Side-chain changes in a minibinder against an HPt domain-containing protein

The site on this alphaproteobacterial HPt domain-containing protein poses a mixed chemical problem. One part presents methionine, phenylalanine, leucine and alanine, while the adjoining part sets histidine and arginine beside small residues that leave a helix backbone exposed. A binder has to cover the nonpolar surface without stranding polar groups away from water.

Target sequence: MSKKDVEIIHPTNTIKQYVNDPRALNPAAVAKAEAAMAKFTASIDLASEAEPALQDMQAAYQAMVAQPQDCADPAKRIYNLAHDLRGLGASFNYPLITRIGGSLCRFIDGLGQANETQLEIVRAHVDAIRAVMHNQMKGEGHAIGTQIAEGLETLVREER

Starting binder, 64 residues: MADFEKSIEALAKFYRRNLPLSPEEKKAVVLILIDRFFEAVPPGTEDYRELEKAAEKLRKKIFS

The binder has three helices. The first runs past target His83, Gly87 and Ser91 to Phe40, the second covers the target from Leu25 to Met37 and reaches Ala90, and the third ends near target Arg23. All structures and binding outcomes here are computed by a model, and none is measured. Each candidate is built on the best design so far and compared with it.

The Leu19Trp variant's predicted affinity for the target decreases. Binder Leu19 sits in the loop after the first helix, against target Ala36, Met37 and Phe40. With tryptophan, the model cannot place the binder reliably, so there are no new contacts to interpret. The indole may be too bulky for this spot. Leucine stays.

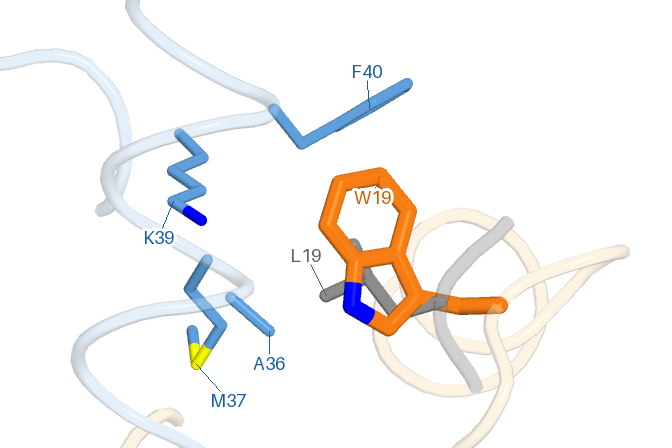
Leu19Trp near target Ala36, Met37, Lys39 and Phe40, with the old side chain gray, the new one orange and target residues blue. In every panel, a dashed line is a polar contact in that particular model; the description keeps to bonds found in a majority of the models.

With Leu31Val, in the second helix, the binder's modelled hold is neither tighter nor looser. Leucine rests on target Leu25, and valine keeps that contact while also meeting target Tyr18. Either aliphatic side chain seems adequate here, and the change is not carried forward.

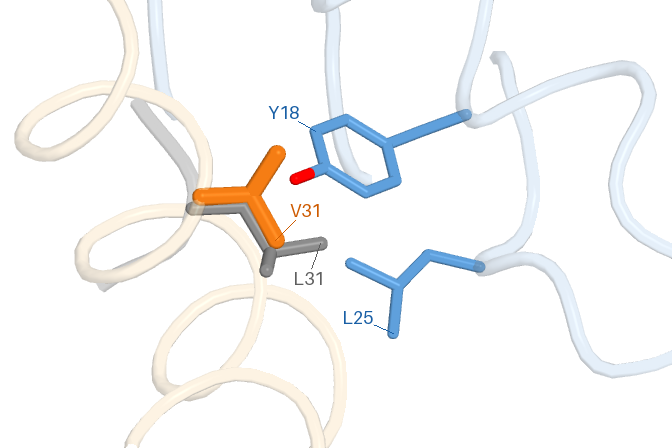
Leu31Val beside target Tyr18 and Leu25.

Phe63Trp, near the end of the third helix, is predicted to be a probable wash. Both rings lie against target Arg23 and Leu25, and both residues hydrogen-bond with Arg23. Elsewhere, binder Asp47 loses its salt bridge to target Arg106. The larger ring brings no evident net gain, so phenylalanine remains.

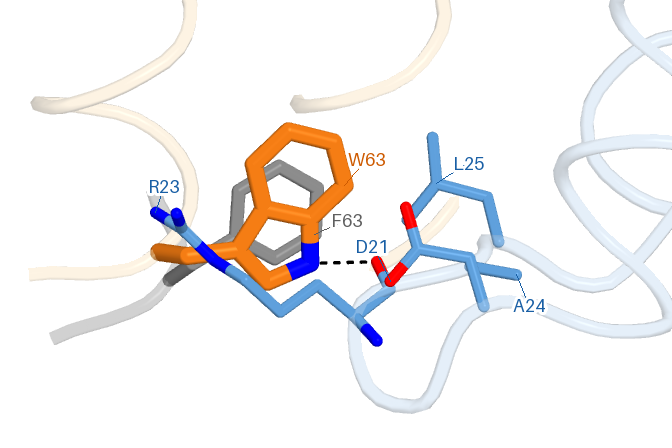
Phe63Trp with target Asp21, Arg23, Ala24 and Leu25.

Computed affinity following Asn18Lys turns out unchanged. At the end of the binder's first helix, asparagine and lysine both touch target Phe40. Lysine's methylene groups can presumably lie along the ring and leave the charge in water. The change is set aside.

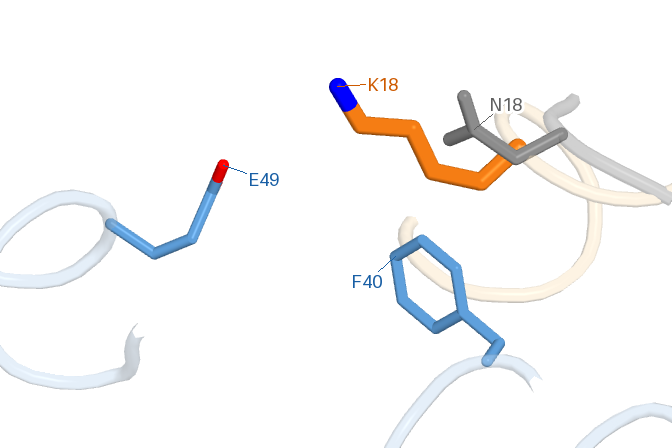
Asn18Lys near target Phe40 and Glu49.

For the candidate combining Asn18Thr and Glu24Val, predicted affinity falls. Binder Asn18 touches target Phe40, while Glu24, early in the second helix, meets target Leu25, Asn26 and Ala29 and hydrogen-bonds to the Asn26 backbone. The variant yields no trustworthy complex. Valine's side chain cannot form that bond, and both new residues are beta-branched, which helices tend to disfavor. Either could be responsible, and neither is kept.

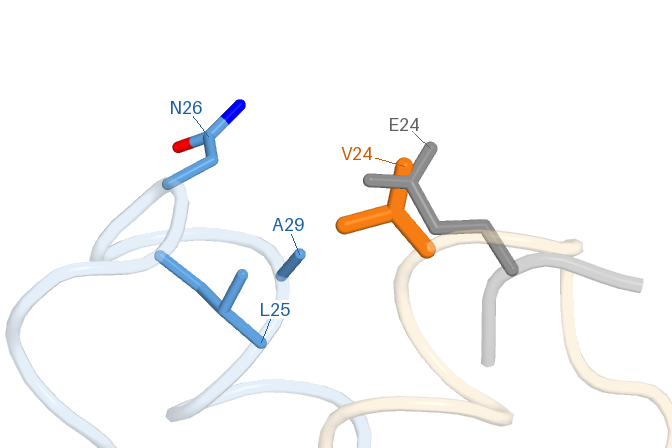
Glu24Val beside target Leu25, Asn26 and Ala29.

Asn18Gln leaves the expected hold on the target about where it was. Glutamine extends the same amide by one carbon and still leans on target Phe40, apparently finding nothing more with its extra reach. The starting binder remains the best design so far.

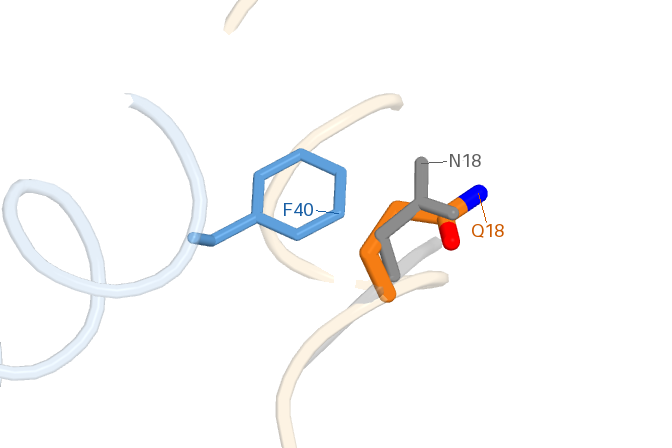
Asn18Gln next to target Phe40.

Arg36Lys, in the second helix, is modelled as a probable improvement. Arginine only grazes target Glu34 and Ala90, and lysine is just as lightly engaged with target Ala90 and Ser91. The charge is preserved in a smaller group, but such faint contacts do not explain the gain. Lys36 is carried forward.

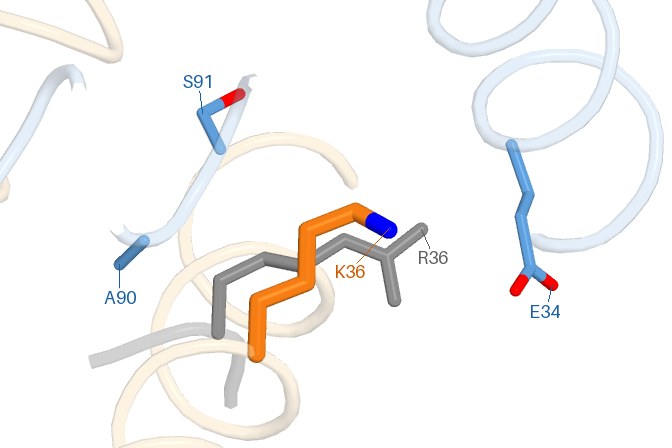
Arg36Lys with target Glu34, Ala90 and Ser91.

After Tyr15Leu and Phe37Met together, predicted affinity is essentially unchanged. In the first helix, Tyr15 lies on target Met37 and Phe40 and hydrogen-bonds to Thr41 and Ser91, whereas leucine retains only Phe40. In the second helix, binder Phe37 covers target Gly87 and Ala90, and methionine retains only Ala90. Binder Phe63 gains contact with target Ala24. The tyrosine's hydrogen bonds may do little more than repay the cost of leaving water, or the changes may offset each other. The pair is not adopted.

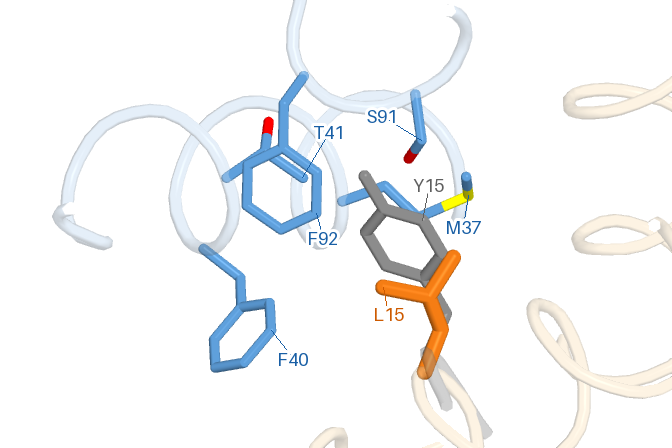
Tyr15Leu among target Met37, Phe40, Thr41, Ser91 and Phe92.

The computed affinity of the Leu33Phe and Asp47Asn variant drops sharply. Binder Leu33, in the second helix, presses on target Met37, and Asp47, in the following loop, forms salt bridges with target Arg86 and Arg106. No dependable bound arrangement emerges for the variant. The ring could crowd the methionine and the neutral amide gives up charge pairing, but their shares of the loss cannot be separated. Both are dropped.

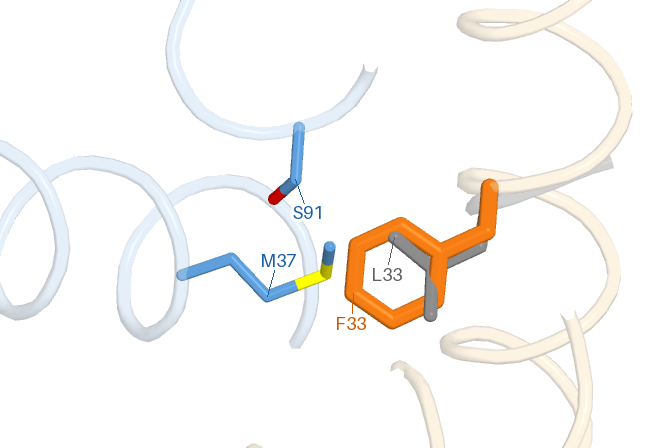
Leu33Phe near target Met37 and Ser91.

Met1Ser tightens the binder's predicted hold. In the best design so far, the N-terminal methionine has no persistent contact with the target, and serine merely brushes target Tyr79. A small polar residue may suit an exposed chain end, though the contacts leave the reason open. Ser1 is kept alongside Lys36.

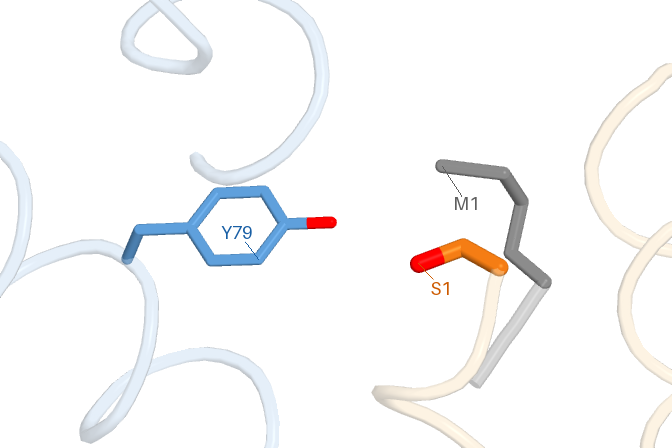
Met1Ser beside target Tyr79.

Glu25Gln, in the second helix, probably makes no difference to modelled binding. Glutamate touches target Ala29 and forms a salt bridge with Lys32, while glutamine lies against target Ala29 and Ala33. Binder Arg59 gains contact with target Tyr18, and binder Ser7 loses a hydrogen bond to the backbone of target His83. The salt bridge appears dispensable, as surface ion pairs often are, but with no gain the glutamate stays.

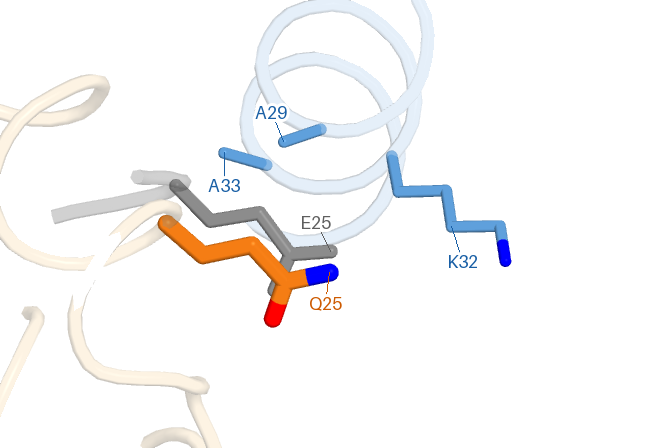
Glu25Gln with target Ala29, Lys32 and Ala33.

Predicted affinity following Asn18His and Val41Ile turns out higher. Histidine keeps asparagine's contact with target Phe40, now ring against ring. In the loop after the second helix, valine has no lasting target contact, while isoleucine just reaches target Arg86 and Thr98. Other contacts shift as well. Binder Ser7 gains a hydrogen bond to target Asp84 and loses one to the His83 backbone, binder Phe14 meets target Glu49, binder Phe37 trades target Ala90 for Arg86, and binder Phe4 leaves that arginine. The benefit could come from either side chain or from this resettling, and both changes are carried forward.

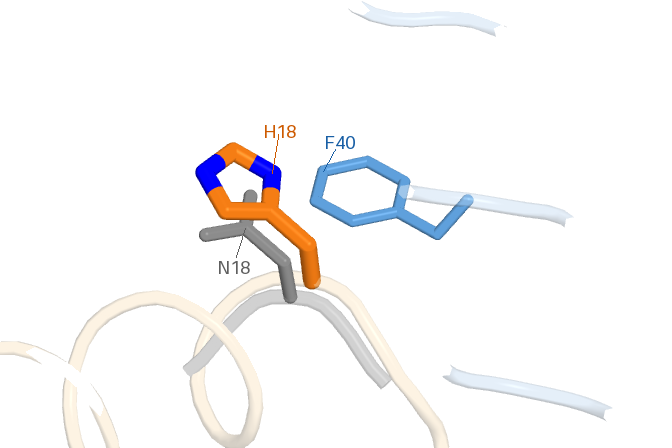
Asn18His next to target Phe40.

The Tyr15Trp variant's expected affinity decreases. Tryptophan keeps the contacts with target Met37 and Phe40 and spreads over Thr41, Ser91 and Phe92, but the hydrogen bonds to Thr41 and Ser91 disappear. Leucine also lacks those bonds and is tolerated in its paired candidate, so the bulk or shape of the indole seems a likelier cause than the lost bonds alone. Tyrosine stays.

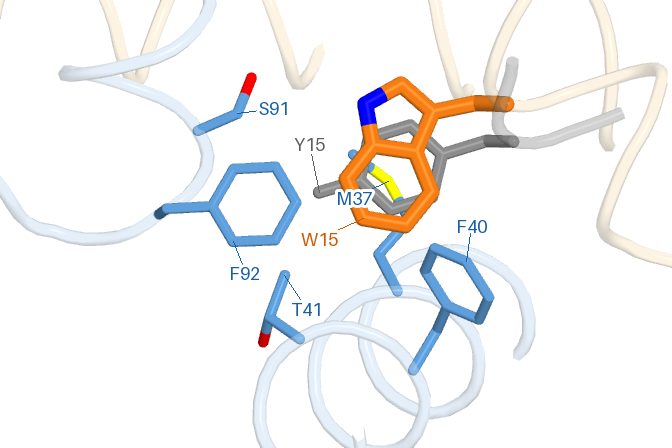
Tyr15Trp among target Met37, Phe40, Thr41, Ser91 and Phe92.

With Leu11Gln and Tyr15Trp together, the modelled hold is much looser. Binder Leu11, in the first helix, covers target Gly87 and Leu88. Glutamine keeps Gly87, loses Leu88 and hydrogen-bonds to target Ser91, while tryptophan lies on target Met37, Phe40 and Phe92 without the tyrosine's bonds. Target His83 also loses its contact with binder Asp3 and its hydrogen bond with binder Ser7. The loss exceeds that of Tyr15Trp alone, suggesting that an amide is a poor substitute for leucine's nonpolar cover, at least beside tryptophan. The pair is discarded.

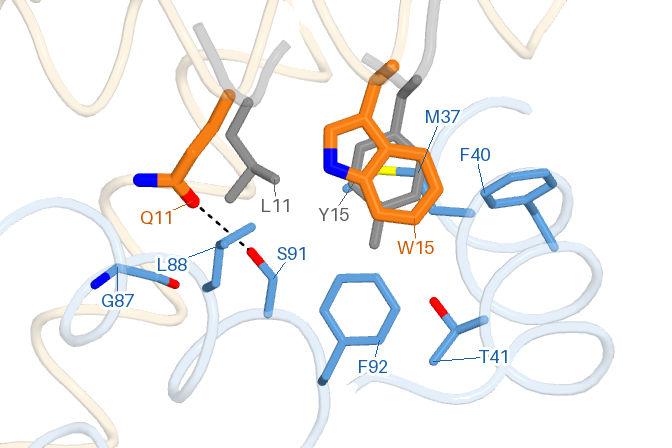
Tyr15Trp and Leu11Gln with target Met37, Phe40, Thr41, Gly87, Leu88, Ser91 and Phe92.

Leu19Tyr is predicted to be a large impairment. Tyrosine still touches target Ala36 and Phe40 but exchanges Met37 for Lys39. Binder Phe14 gains target Phe92, and binder Asp3 loses target His83. Taken with Leu19Trp, this suggests that the loop position fits a compact aliphatic group better than a large ring. Leucine is retained.

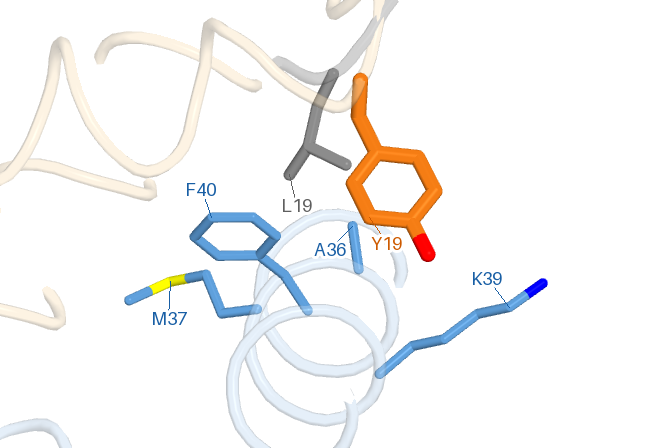
Leu19Tyr near target Ala36, Met37, Lys39 and Phe40.

Computed affinity after Glu24Ser and Asp47Trp comes out far lower. Serine only skims target Leu25 and Ala29, without glutamate's hydrogen bond to the Asn26 backbone. Tryptophan lies across target His83, Arg86, Gly102 and Arg106 but forfeits aspartate's salt bridge to Arg86. Binder Glu46 also loses its contact and salt bridge with target Arg106, and binder Phe37 leaves target Arg86. Broader coverage apparently fails to replace the polar interactions, although neither change is tested alone. Neither is kept.

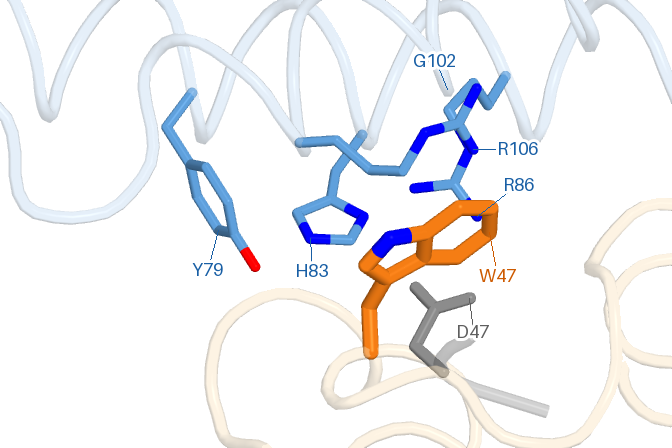
Asp47Trp with target Tyr79, His83, Arg86, Gly102 and Arg106.

The best design overall carries Met1Ser, Asn18His, Arg36Lys and Val41Ile, and its predicted binding is far better than that of the starting binder.

Final sequence: SADFEKSIEALAKFYRRHLPLSPEEKKAVVLILIDKFFEAIPPGTEDYRELEKAAEKLRKKIFS

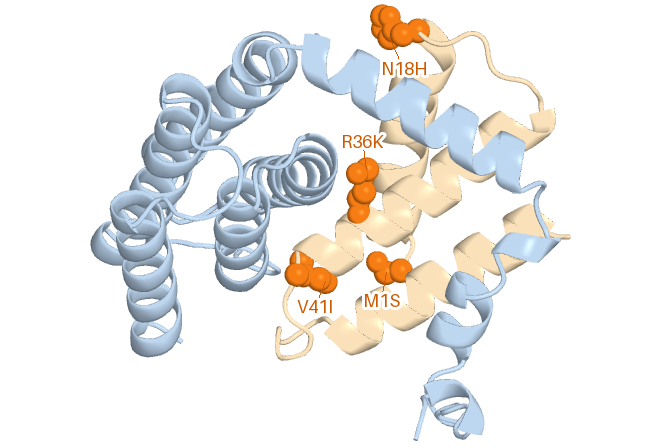
The whole final complex, with the target pale blue, the binder pale orange and the side chains that differ from the start as orange spheres.

The predictions favor a closely fitted nonpolar center. Binder Tyr15, Leu19, Val29, Ile32 and Leu33 surround target Met37, binder Phe14 and His18 help cover target Phe40, and binder Leu11 lies over target Gly87 and Leu88. Leucine is the favored side chain at binder position 19 and probably at 11, and tyrosine is preferred to tryptophan at 15. Around this center, the predictions favor keeping binder Glu24 by the backbone of target Asn26, and binder Glu46 and Asp47 opposite target Arg106 and Arg86, though that evidence comes from paired changes.

At the binder's margins, the model prefers Ser1, Lys36 and the combination of His18 with Ile41, and it is indifferent to the conservative changes tried at 25, 31 and 63. It disfavors large aromatic rings at 19, tryptophan at 15 and probably a polar amide at 11, along with the combinations that remove the acid at 24 or 47, one of which also puts phenylalanine at 33.